Side-chain swaps in a nanobody designed against lactoylglutathione lyase

The target was a bacterial lactoylglutathione lyase: MKLGYIVIYVEDVPQVINFYKSAFGFETRFIYEQQGNIDYGELETGDTVLAFASHQLGEMNLQGKYEKVSAKGNPFGYELAFVSDDVNAAYQKAIEAGAISVSEPTEKPWGQTVAYVRAQEGTLIEICNPIPK

The starting binder was a nanobody of 119 residues: EVQLLESGGGEVQPGGSLRLSCAASGFDIDRYTMSWYRQAPGKQREWVSHIVGHGFTFYAESVKGRFTISRDNAKNTLYLQMSSLRAEDTAVYYCAREKNEVVDSTEVWGQGTLVTVKP

Structure prediction before any mutation:
């Protein structure tokens, strides 16, 4: 079994996709448009597909039986960790694109540089470099 | 080369079931909207169902509740499970890969497979 997809249900699929592209440099993998509205889209991240779906699709598929992610209040108790060779530059790019700072890039005792931001839809994002072996 | 090859058509009694298969080659089916269409004799080709992205499925009203679209990404194969078949379901069924503007692709069609529901 593989982790093939992470699907985040959001209010505004085009806006969130554009944010992740600008903030983190991901490329679009797939877009689904229905009646002139983009209800679903996918980003290339390497081995796992990062996807965004409208709450309309969440209603159709899950009967709305999930808690909606939001930028208001605390993030849900998970994070997406994006690996970059230059954490400071990646963090700055994310902030310039509209990410909300949680923690500026900090060198950890084990030698990894780590930063935290929130995506526009509220997801907790870690930006880190590869762990030294 | 990009190809779609349908199979599983045949004759069936009203209320019966069939499973259609569409083997895809030359591309990954999970990167496209994959669809079934049908064309009855003397009629225009009509949309039946499609499957999108991670696995969101959509159906024409005339088949909703009776047909199930699915796919096996490891086998690169699209399926249509048909049940409670009616005479009006008699048609040539086509597998299609829809255009995808992100990857600048063209629409691709299979050759079709005949489903006949006997009166």
């Amino acid at each position: 079994m593989k982790l093939g997809y992470i699907v985040i249900y959001v209010e505004d699929v085009p806006q969130v996709i554009n944010f992740y592209k600008s903030a983190f440099g991901f490329e679009t993998r797939f877009i689904y448009e229905q009646q002139g509205n983009i209800d679903y889209g996918e980003l290339e991240t390497g081995d796992t597909v990062l996807a965004f779906a409208s709450h309309q699709l969440g209603e159709m598929n899950l009967q709305g039986k999930y808690e909606k992610v939001s930028a208001k209040g605390n993030p849900f108790g998970y994070e997406l960790a994006f690996v970059s060779d230059d954490v400071n530059a990646a963090y700055q790019k994310a902030i310039e694109a509209g990410a909300i700072s949680v923690s500026e890039p900090t060198e950890k005792p084990w030698g990894q540089t780590v930063a935290y931001v929130r995506a526009q839809e509220g997801t907790l994002i870690e930006i880190c470099n590869p762990i030294p072996k | 080369e990009v190809q779609l090859l349908e199979s599983g058509g045949g004759e069936v009694q009203p209320g019966g079931s069939l499973r259609l298969s569409c083997a895809a080659s030359g591309f990954d089916i999970d990167r496209y909207t994959m669809s079934w269409y049908r064309q009855a004799p003397g009629k225009q080709r009509e949309w039946v169902s499609h499957i999108v992205g991670h696995g969101f499925t959509f159906y024409a009203e005339s088949v909703k509740g009776r047909f199930t679209i699915s796919r096996d990404n490891a086998k690169n194969t699209l399926y249509l499970q048909m049940s409670s078949l009616r005479a009006e379901d008699t048609a040539v069924y086509y597998c299609a890969r829809e255009k995808n503007e992100v990857v600048d692709s063209t629409e691709v069609w299979g050759q079709g497979t005949l489903v006949t529901v006997k009166p």

Residues are numbered sequentially along each chain, not by an antibody scheme. The site lay mostly on target strands bearing the aromatics Tyr5, Phe30, Tyr32 and Tyr40 and the charged Arg29 and Glu42, with helical Leu57, Met60 and Asn61 alongside. The binder's second loop, CDR2, met the aromatic and helical residues through His50, Val52, His54, Phe56 and Phe58. CDR1 supplied salt bridges from Asp30 and Arg31, while Val102 of CDR3 rested on target Thr28 and Ile31.

All structures and binding changes here were computed, not measured in a laboratory. Each variant made one swap in the best design so far, called the reference.

If I had to sum up the prediction for Glu101 to His in a word, it would be worse. This CDR3 glutamate had no steady partner on the target, yet with histidine the binder could not be placed reliably. The contacts did not explain the loss, and the starting design remained the reference.

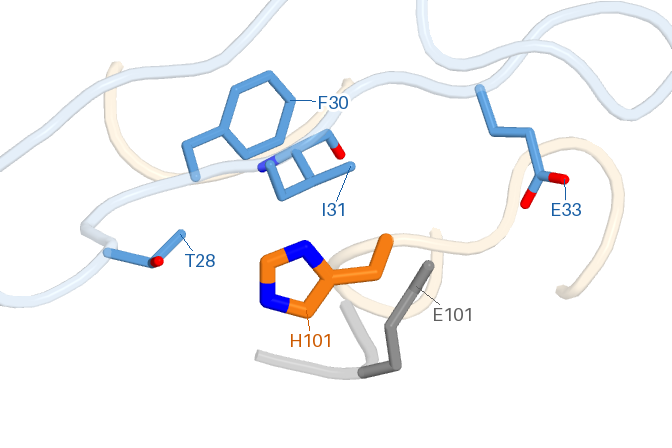
Glu101 to His, overlaid on the earlier pose, with the old side chain gray, the new one orange and target Thr28, Phe30, Ile31 and Glu33 blue. Here and below, any dashes link polar atoms that lie close in one sampled model; the discussion ignores those that don't recur across predictions.

There was reason to expect that Arg31 to Gly weakened binding. The arginine had formed a salt bridge with target Glu44 and lain against target Arg29, despite their shared positive charge. Glycine has no side chain to do either, and the variant's pose was uncertain. Arg31 stayed, its contacts apparently worth more than the repulsion cost.

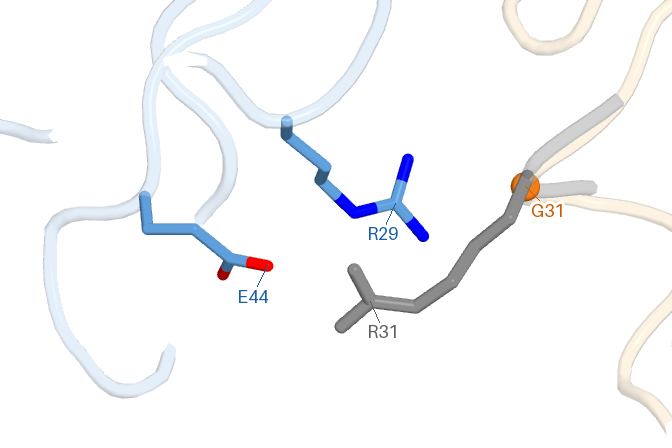
Arg31 to Gly, overlaid on the earlier pose, with target Arg29 and Glu44.

The model's verdict on Val52 to His was impaired binding. Valine had nestled against target Phe30 and Tyr32, whereas histidine gave no dependable pose. A polar ring may have been a poor match for this hydrophobic spot, and the swap was dropped.

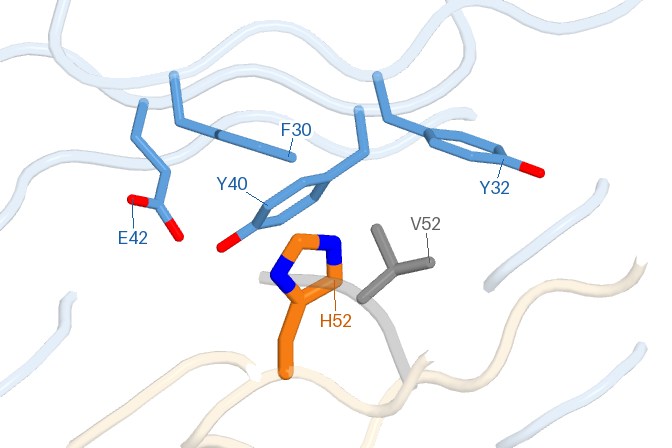
Val52 to His, with target Phe30, Tyr32, Tyr40 and Glu42.

For Val52 to Ile, the computed consequence was much better binding. Isoleucine kept the contacts with target Phe30 and Tyr32 and also reached Tyr40, so its extra carbon probably filled space among the rings. Elsewhere, binder Asn100 gained a hydrogen bond to the backbone of target Ile31, while binder His54 lost its backbone hydrogen bond to target Tyr40 and binder Val102 left target Thr28. This variant became the reference.

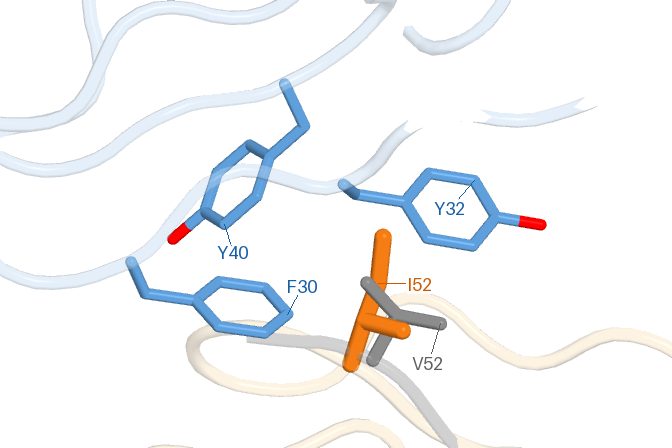
Val52 to Ile, with target Phe30, Tyr32 and Tyr40.

With Thr57 to Leu, predicted affinity stayed about level with the reference. Both side chains only grazed target Met60, so the more hydrophobic leucine seemingly had little to bury itself against. A new backbone hydrogen bond from binder Gly55 to target Asn61 brought no clear benefit, and Thr57 was kept.

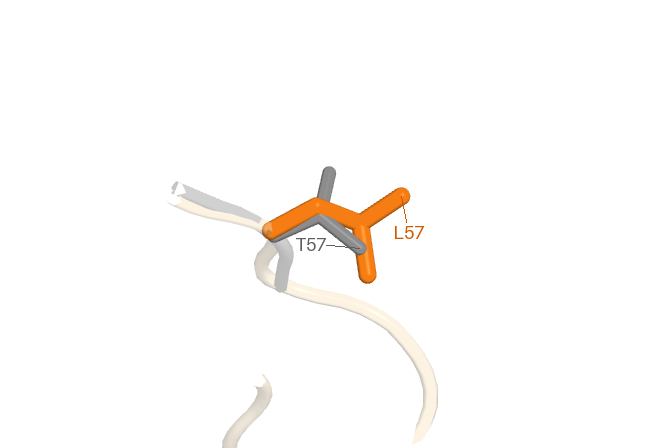
Thr57 to Leu, with no target residue near enough to be drawn.

Summed up briefly, the prediction for Ile52 to Met was far worse. Isoleucine had fitted against target Phe30, Tyr32 and Tyr40, but methionine left the binder without a convincing pose. Taken with the histidine result, this suggested that the position needed a compact, branched shape as well as hydrophobicity. Ile52 stayed.

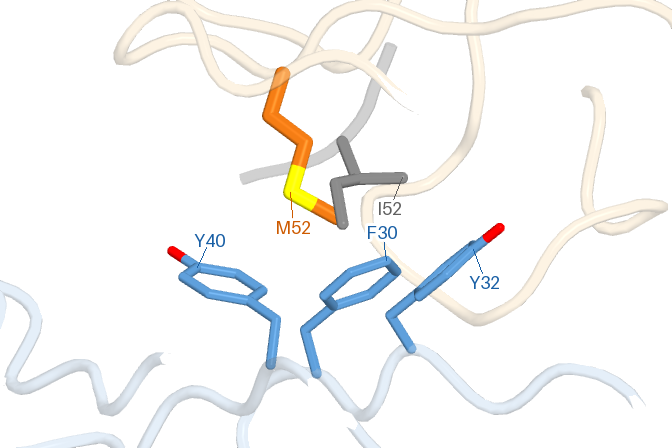
Ile52 to Met, with target Phe30, Tyr32 and Tyr40.

Thr33 to Met could be expected to make binding weaker. This CDR1 threonine had only brushed target Phe30 and Tyr32, and methionine pressed more fully on Tyr32. Binder Val102 regained target Thr28, but binder Asn100 lost its hydrogen bond. The added bulk may have nudged the binder out of its preferred seating, and the swap was not kept.

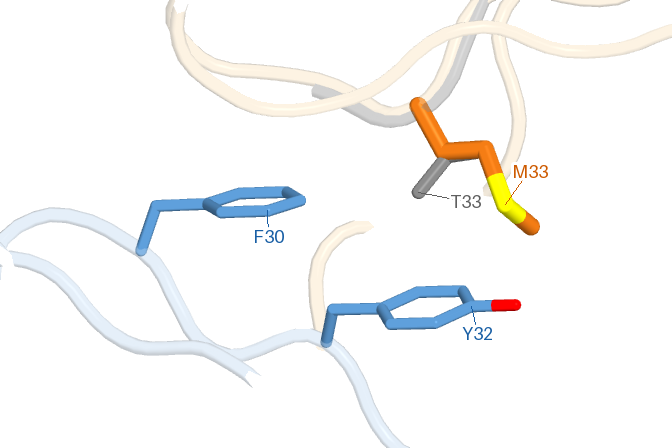
Thr33 to Met, with target Phe30 and Tyr32.

Modelling of Gly53 to Ser returned severely impaired binding. This CDR2 glycine had sat in light contact with target Tyr5, Phe30, Tyr40 and Glu42, and with serine no reliable complex emerged. There may have been too little room for a side chain, or the loop may have needed backbone angles that glycine adopts most easily. Gly53 remained.

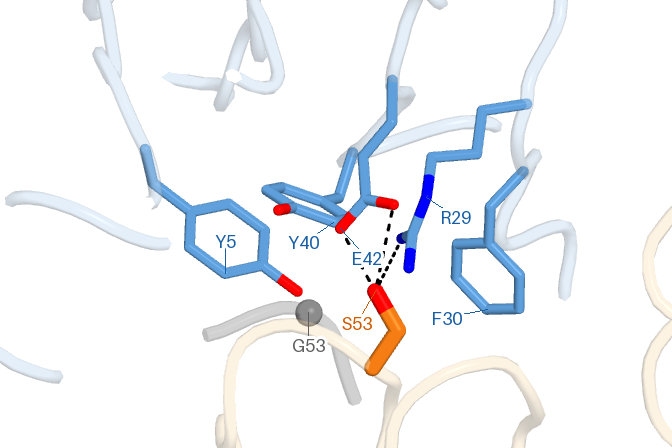
Gly53 to Ser, with target Tyr5, Arg29, Phe30, Tyr40 and Glu42.

The predicted consequence of Asp30 to Phe was that binding worsened greatly. The aspartate had made a salt bridge with target Arg29, which an uncharged ring cannot replace, and the variant's placement was doubtful. That charge pair probably helped to anchor CDR1, and the reference kept it.

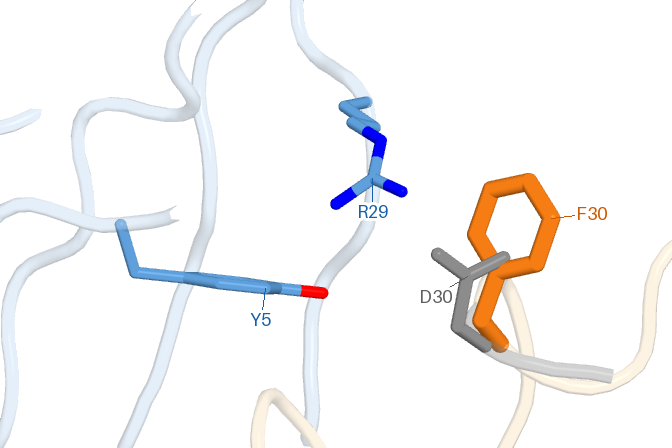
Asp30 to Phe, with target Tyr5 and Arg29.

For the Phe56 to Met variant, computed affinity fell steeply. In the reference, phenylalanine lay against target Tyr9, Tyr40, Leu57 and Asn61. Methionine held on to the others but lost Tyr9. A flexible chain seemed a poor substitute for a broad, rigid ring, even with largely the same neighbours, and Phe56 was retained.

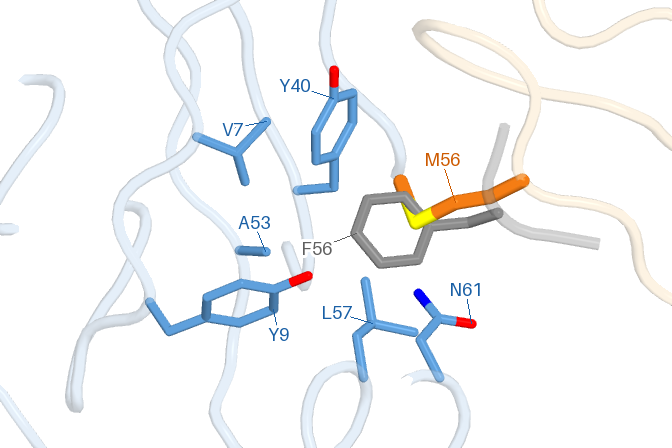
Phe56 to Met, with target Val7, Tyr9, Tyr40, Ala53, Leu57 and Asn61.

If I had to sum up the forecast for Asn100 to Glu, it would be much worse. The asparagine had hydrogen-bonded to the backbone of target Ile31, while the glutamate variant found no trustworthy pose. Glutamate is longer, is negatively charged and lacks the amide's hydrogen bond donor, any of which might have mattered. The reference was unchanged.

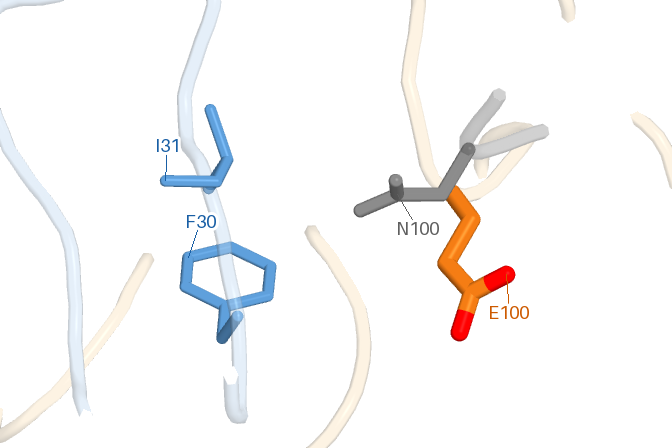
Asn100 to Glu, with target Phe30 and Ile31.

There was reason to expect stronger binding from Glu107 to Ile. Neither residue at this CDR3 position made steady contact with the target, so the effect was presumably indirect, perhaps through loop shape or the removal of a charge. Binder Asp30 gained a backbone hydrogen bond to target Arg29, and binder Val102 returned to target Thr28. Binder Asn100 lost its bond to target Ile31, suggesting that this bond was not itself essential. The variant became the reference, carrying Ile52 and Ile107.

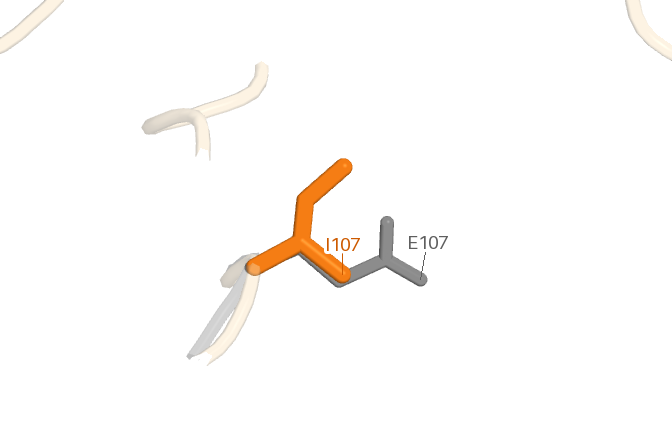
Glu107 to Ile, with no target residue near enough to be drawn.

Model output for Thr33 to His showed badly impaired binding. Where threonine had skimmed target Phe30 and Tyr32, histidine leaned on Phe30 and hydrogen-bonded to target Glu42, but binder Asp30 lost its backbone bond to target Arg29. As with methionine, a larger residue here appeared to gain local contact at the expense of the wider fit. Thr33 stayed.

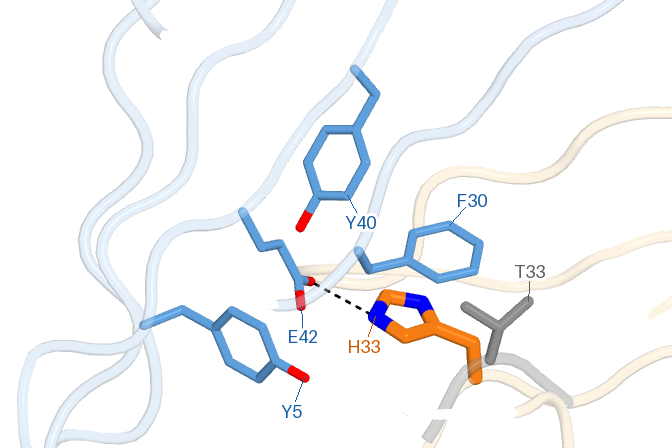
Thr33 to His, with the old binder overlaid on the new pose beside target Tyr5, Phe30, Tyr40 and Glu42.

For His54 to Pro, the modelled consequence was that binding improved. Histidine had rested on target Tyr5 and Val7, whereas proline sat against Tyr5 and Tyr40. Proline's ring often pairs well with aromatic faces, and its restricted backbone may also have steadied CDR2. Pro54 joined Ile52 and Ile107 in the new reference.

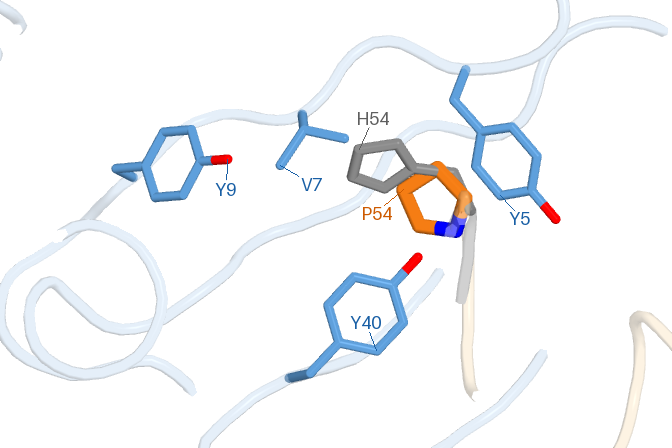
His54 to Pro, with target Tyr5, Val7, Tyr9 and Tyr40.

For the Val103 to Ile variant, predicted affinity stayed roughly level. This CDR3 valine had no lasting contact with the target, and isoleucine only just reached target Arg29. An extra carbon seemed to count for little at the rim of the interface, and the swap was not carried forward.

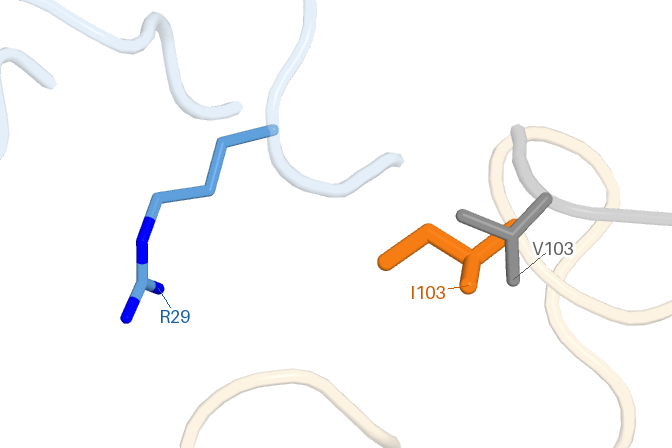
Val103 to Ile, with target Arg29.

In short, the prediction for Gly53 to Asp was far worse. In the reference, glycine made a backbone hydrogen bond to target Tyr5. Aspartate also bonded to Tyr5, pressed against target Tyr5, Phe30 and Glu42, and formed a salt bridge with target Arg29. However, it brought its negative charge close to that of Glu42, binder Asp30 lost its backbone bond to Arg29, and binder Val102 came away from Phe30. Since neutral serine had also fared badly, crowding or backbone strain was a likelier common cause than repulsion alone. Gly53 was kept.

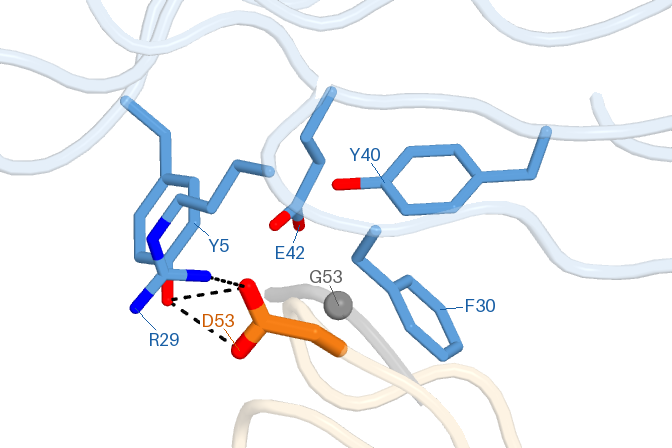
Gly53 to Asp, with target Tyr5, Arg29, Phe30, Tyr40 and Glu42.

Glu101 to Leu was expected to make binding neither appreciably stronger nor weaker. The glutamate by now lay near the like charge of target Glu33, and leucine replaced that pairing with simple packing on Glu33. The repulsion may have been mild to begin with, and the reference stood.

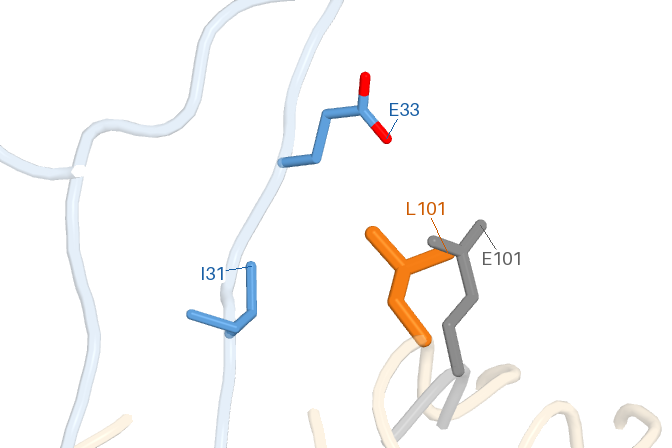
Glu101 to Leu, with target Ile31 and Glu33.

The best design overall combined Val52 to Ile, His54 to Pro and Glu107 to Ile. Its interface was modelled with confidence, and it was predicted to bind far better than the starting nanobody.

Its sequence was: EVQLLESGGGEVQPGGSLRLSCAASGFDIDRYTMSWYRQAPGKQREWVSHIIGPGFTFYAESVKGRFTISRDNAKNTLYLQMSSLRAEDTAVYYCAREKNEVVDSTIVWGQGTLVTVKP

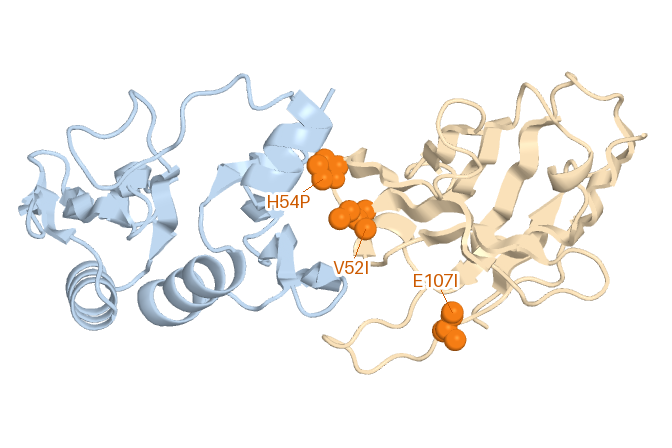
The whole final complex, with the target pale blue, the binder pale orange and the side chains that differ from the start as orange spheres.

Against this target, the predictions favored a CDR2 shaped closely to the aromatic strand surface. That meant a branched hydrophobic isoleucine at binder position 52, glycine at 53, proline at 54 and an aromatic ring at 56. Binder His50 and Phe58 met target Tyr32, and binder Val102 covered target Thr28, Phe30 and Ile31, though these positions were never varied. In CDR1, the predictions favored complementary charges, with an acid at 30 facing target Arg29 and a base at 31 facing target Glu44. Away from the contact surface, they preferred isoleucine to glutamate at binder position 107.

The changes to avoid in the binder, by the same predictions, were a side chain at 53, extra bulk at 33, histidine or methionine at 52, methionine at 56, glutamate at 100, histidine at 101 and the removal of either CDR1 charge. More hydrophobic residues at 57, 101 and 103 made little difference. New contacts alone did not ensure a better prediction, and the direct gains came from compact nonpolar side chains set against the target's aromatic rings.